The surface that this nanobody covered on its target, an amino acid-binding protein from Spirochaetota, was a stretch of beta strands and adjoining loops, where aromatic and aliphatic side chains lay among polar and charged ones. Nothing here was measured experimentally; all structures and outcomes were computational predictions.

Target sequence: MTIKELSIFVQNKKGKLAAISRLMGENEINIRAFNMQDTAEGYGIFRLIVDYTEKAREILQANHFTVSETEVAALALPDKPNALYNLLNLFAENGLNVEYIYAGANSVVMIKLDDPNKAGQILQKEGLPLINNTLKI

Starting nanobody: QVQLQESGGGLVQPGGSLRLSCAASGDTSNILAMGWYRQSPGKQRELVATIPSDGSTFHVYSVKGRFTISRENAKNAWYLQMNSLKPEDTGVYYCHALFPTGRKSWGQGTQVTVSS

Folding the sequences together gives this model.
């Protein structure tokens, strides 16, 4: 069980992240979480979790941004010591590699795992506190 | 997995032209952007041009106006048209695919030599 993440191709140009953020706000779209991955080849991937994903994708495409959708797990971490360790250790013990992870609001983490089928089975089997609606982040 | 195969390299005189081709096979449905890179003798690999999945293009300053990146969706193919070639364009040219996860695929490279 996953949520949709927007993956935006960004060449290393001044003001592009600000422009993307401005477009979301001008269209009444709230950014729930974000991440910027620099690929070291002169471009990067700006990742967004937003409240209205399809609307956001259409707006970005109309403004000439290249956007793809990626599915990620969203998990509410307990507000206590070792919460992140216990989660990451579960993945390590099950042979899952974390391709990337980042935090959003309200102690929610977004996680991309390297084996989607196995990841889905383990996440569901373990009864993890999955979030399946971006409005709840 | 995506496999990329370059072709079209060779020996050409200064001022000449070459057209490089990159054929993609495997699961190409999720490619975020394609690019061409080159590695000149004794130098680091550098970006030449990119074409994201929406079809917009970017060319680095040193090749702008001389090189043109393009794509042909029906064939899962990407091209680099290289005109007005100079000796400093000599190098191995690599096709490159970027995925939304940040993973990358590279071709094996094709040699371009610009020499009289």

Residues were numbered sequentially along each chain, without an antibody numbering scheme. Each candidate was compared with the template, the best design up to that point.

The first candidate carried T101V in CDR3, where the threonine lay against target K112 and made a backbone hydrogen bond to target R47. It ranked worse than the template, and its position on the target could not be modelled reliably. Valine keeps the backbone and roughly the shape of threonine, so the hydroxyl may have mattered in these charged surroundings.

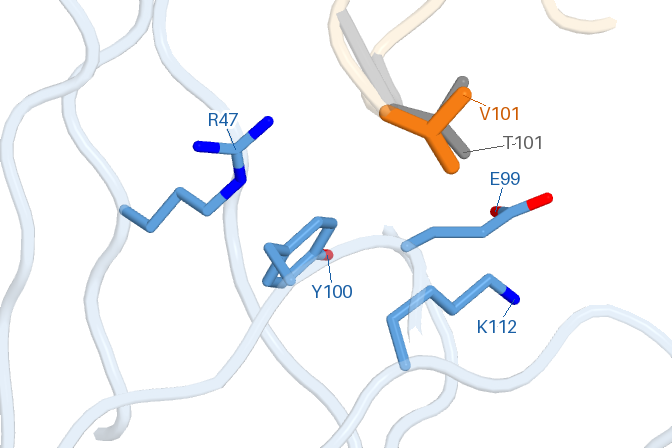
T101V near target R47, E99 and K112, with the old side chain gray, the new one orange and target residues blue. Dashes in these pictures mark polar contacts in a single prediction; the text follows the consensus of the predictions, so the two can differ.

The next candidate combined F58Y, L98F, T101V and K104T. Besides the threonine's contacts, the template had F58 against target Q11, L98 against target F9, Y43 and I45, and K104 in a salt bridge with target E41. The combination underperformed in silico. No dependable pose emerged, and although T101V had been unfavorable alone, the other edits could also have contributed.

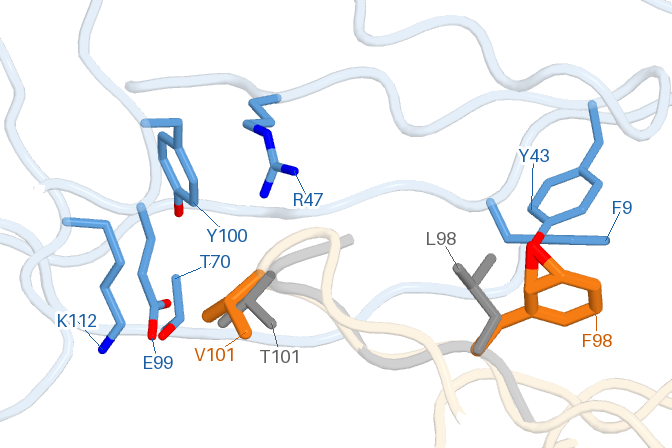
T101V and L98F with target F9, Y43, R47 and K112.

S53T, H96R, T101L and G102D came together. H96 had rested on target Y43 and hydrogen-bonded to it, and T101 had met target R47 and K112, while S53 only grazed target T66 and G102 brushed target Q37, I45 and R47. This set ranked worse. Its binding mode was uncertain, leaving the cause unresolved.

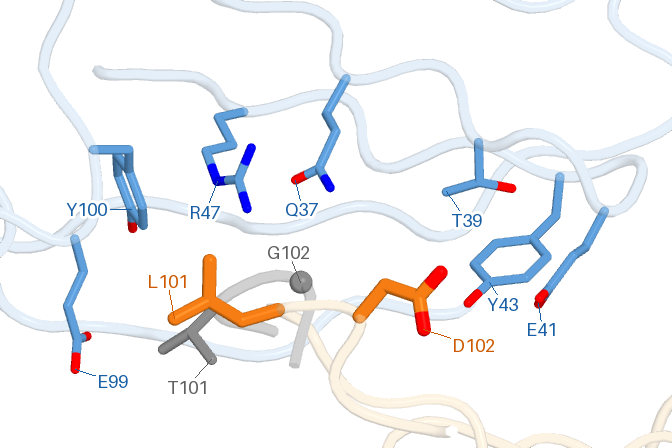
T101L and G102D with target Q37, R47 and E99.

Another candidate joined F58I, L98D, F99W and T101R, replacing the ring on target Q11, the leucine among target F9, Y43 and I45, a ring just reaching target I45, and the threonine by target R47. It ranked below the template and could not be placed with confidence. Putting aspartate's charge into a hydrophobic patch was one plausible cost, though it was never tested alone.

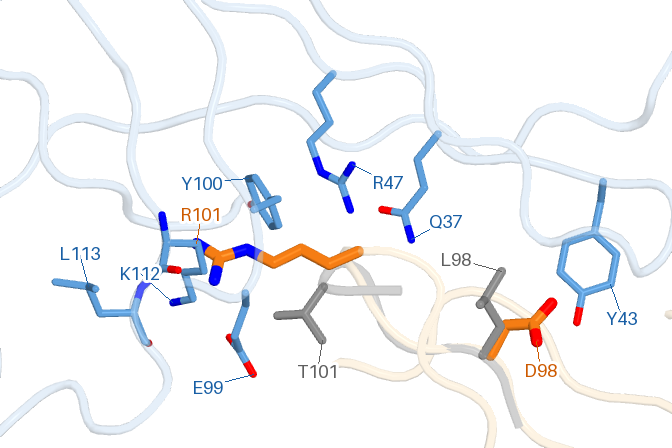
T101R and L98D, laid onto the earlier design's pose, with target Y43, R47, E99 and K112.

D54E lengthened a CDR2 aspartate that hydrogen-bonded to target T66. The ranking hardly moved, and the template was kept. Glutamate made a backbone hydrogen bond to the same threonine, while binder T50 and F58 lost touch with target Q11. The acid's exact length apparently mattered little.

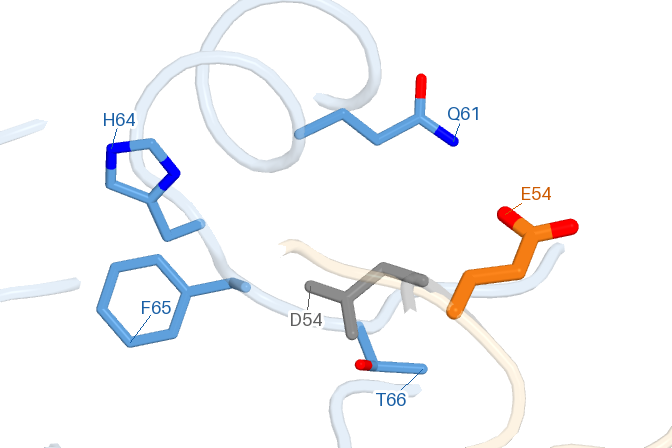
D54E beside target H64, F65 and T66.

With K104H, histidine replaced the CDR3 lysine that paired with target E41. The candidate underperformed in silico, yielding no trustworthy pose. Histidine is shorter and mostly neutral, so loss of the salt bridge was a likely reason.

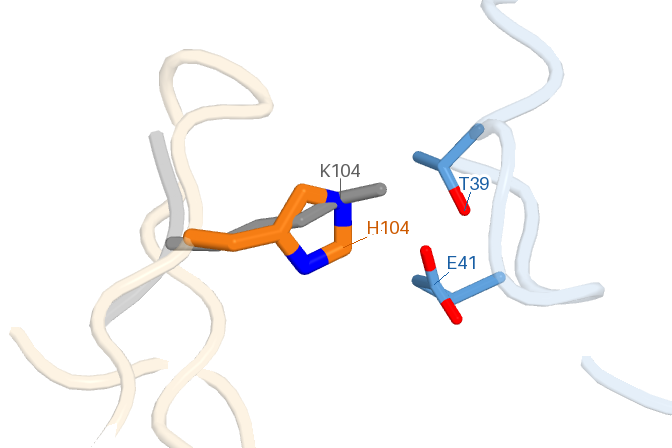
K104H beside target T39 and E41.

D54I put a hydrophobic side chain in place of the aspartate bonded to target T66. It ranked about level with the template and was not carried forward. Isoleucine also made a backbone hydrogen bond to that threonine, and among other shifts, binder Y37 moved its hydrogen bond from target Y43 to E41. Together, the edits at position 54 suggested that its charge was dispensable.

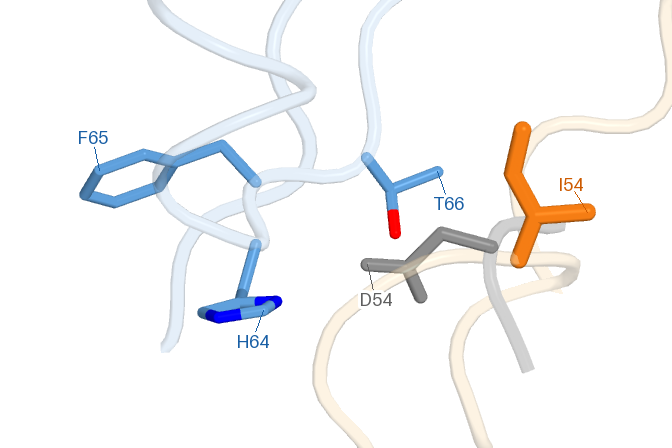
D54I beside target H64, F65 and T66.

H96M and K104Y changed both the histidine on target Y43 and the lysine facing target E41. The pair ranked worse. There was no reliable model of its contacts, but tyrosine cannot supply a positive charge, so the result fitted the idea that the salt bridge mattered.

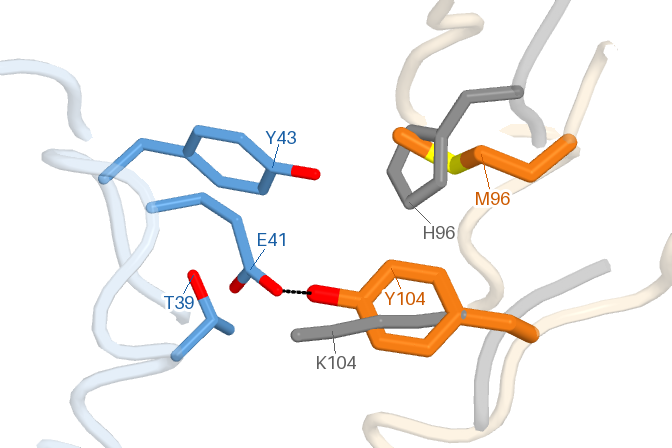
K104Y and H96M with target T39, E41 and Y43.

L32I, T50D, F58D and L98F followed. Both leucines had touched target F9 and I45, with L98 also reaching target Y43, while T50 hydrogen-bonded to target Q11 and F58 leaned on it. In silico, this candidate underperformed, and its placement stayed ambiguous. The added acids may have suited a surface bearing target E41 poorly, but no edit could be singled out.

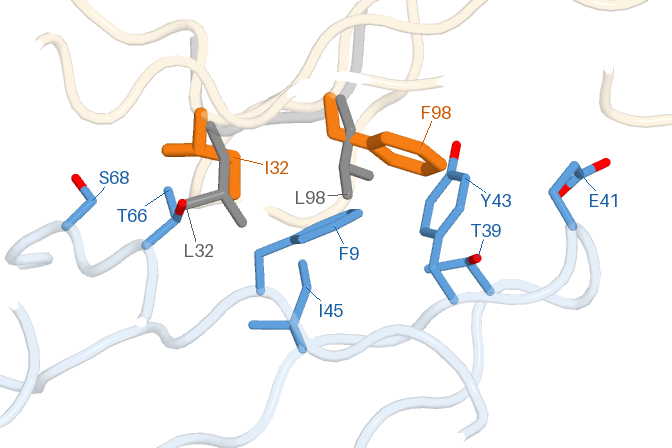
L32I and L98F, laid onto the earlier design's pose, with target F9, Y43 and I45.

L32F and I98's leucine-to-isoleucine swap, L98I, changed only those leucines, in CDR1 and CDR3, that shared target F9 and I45. The candidate ranked better and became the template. F32 spread across target S7, I8, F9, T66, V67 and S68, while I98 lay against target Y43. Hydrogen bonds from binder N30 to target S68 and from binder Y37 to target Y43 were lost. A broad ring covering neighboring strands may have outweighed those losses, although the edits were not tested separately.

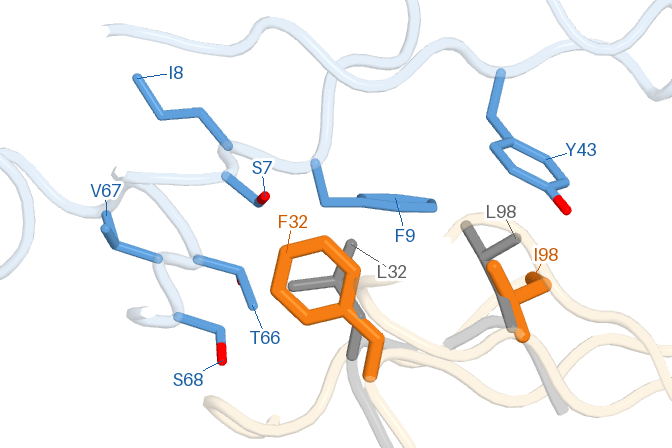
L32F and L98I with target S7, F9, Y43, T66 and S68.

H96M was then made alone, on a template where the histidine only skimmed target Y43. It outperformed that template in silico and was carried forward. Methionine had no consistent target contact, so direct packing did not explain the gain. It may have helped the binder settle, since binder Y37 now hydrogen-bonded to the side chain of target E41, P52 reached target Q11, and D54 bonded to the backbone of target T66. The same edit had been part of a losing pair, showing why partners and background need to be considered.

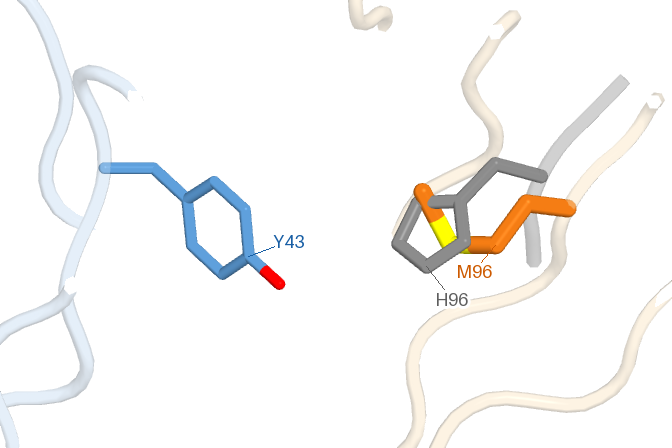
H96M beside target Y43.

The next edits were S53D, T57N, F58L and P100D. S53 had lightly touched target T66, and T57 target Q11 and N12. F58 covered target Q11, N12 and G42, while P100 sat on target S68 and made a backbone hydrogen bond to target R47. This candidate ranked far worse, with no credible pose to inspect. Losing proline's restraint on CDR3 or the ring's coverage could each have contributed.

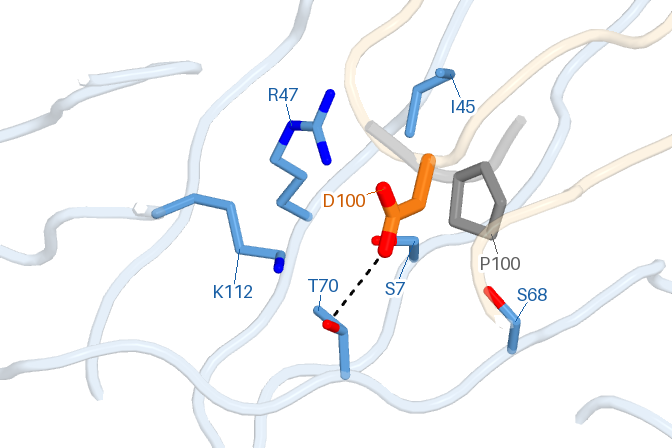
P100D with target I45, R47, S68 and K112.

F58R exchanged the CDR2 ring lying over target Q11, N12 and G42 for arginine. The result ranked worse. Of those partners, arginine kept only Q11, and binder D54 lost its bond to the backbone of target T66. In this setting, the flexible side chain seemed to give up packing without gaining polar partners.

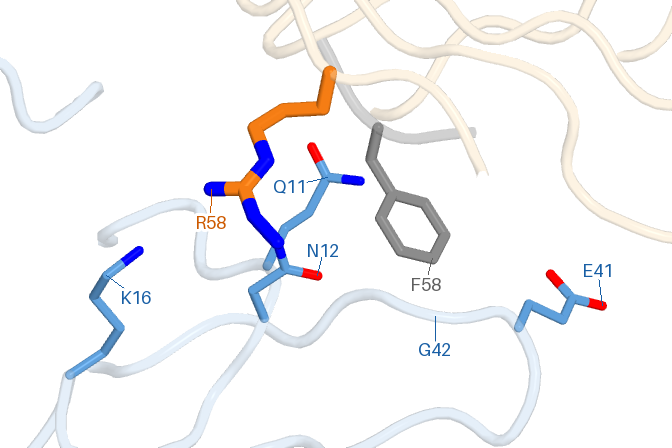
F58R with target Q11, N12, E41 and G42.

P52A, S53I, F58R and I98L were tried together. P52 had contacted target F9, Q11 and T66, and S53 had grazed that threonine; F58 covered the loops around target Q11 and G42, and I98 touched target F9 and Y43. The combination outperformed the template in silico and replaced it. R58 now hydrogen-bonded to the backbones of target Q11 and E41 and lay against target Y43. A52 kept target F9, I53 rested on target T66, L98 met target T39, and binder N30 regained its bond to target S68. Perhaps the altered CDR2 let arginine reach partners it had missed alone, but the gain belonged to the whole set.

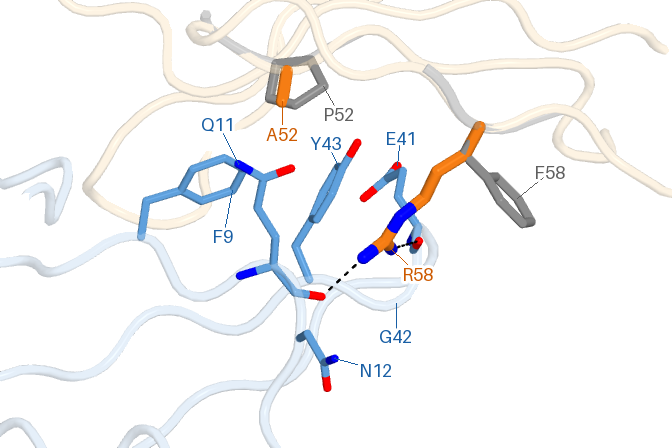
F58R and P52A, with the old binder laid onto the new pose, near target F9, Q11, E41 and Y43.

F32V shrank the CDR1 side chain spanning target S7, F9, I45, T66 and S68. It ranked far worse than the template. Valine reached only target F9, and binder N30 again lost its bond to target S68. This isolated edit supported the inference that the ring's broad coverage was important.

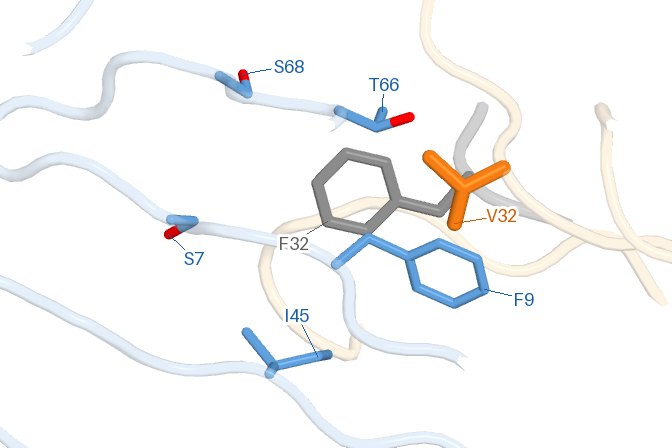
F32V with target S7, F9, I45, T66 and S68.

The best design overall therefore carried L32F, P52A, S53I, F58R and H96M, with leucine restored at position 98. It ranked far better than the starting nanobody, and its interface was predicted with moderate confidence.

Final nanobody: QVQLQESGGGLVQPGGSLRLSCAASGDTSNIFAMGWYRQSPGKQRELVATIAIDGSTRHVYSVKGRFTISRENAKNAWYLQMNSLKPEDTGVYYCMALFPTGRKSWGQGTQVTVSS

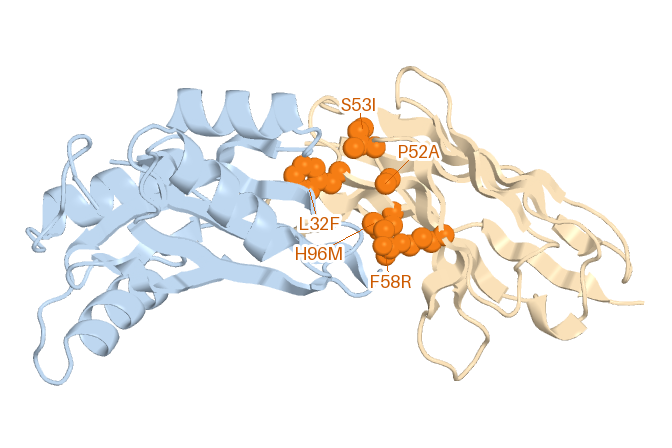
The final complex, with the target pale blue, the binder pale orange and side chains that differ from the start as orange spheres.

For this target, the predictions favored a broad aromatic side chain at binder position 32, covering target F9 and the strands beside it. In CDR3 they favored threonine at 101 near target R47 and K112, and a positive lysine at 104 opposite target E41. The salt bridge from binder R103 to target E99 persisted but was never probed. Methionine was preferred to histidine at 96, and in the final model it touched target E41.

Arginine at binder position 58, bonding to the target's loop backbones, was favored only in the company of A52, I53 and L98, whereas position 54 tolerated either an acid or a hydrophobic residue. The predictions argued against shrinking F32, removing the charge of K104 or making T101 hydrophobic. Less certainly, they also disfavored new aspartates across the interface, which appeared only in combinations that ranked worse.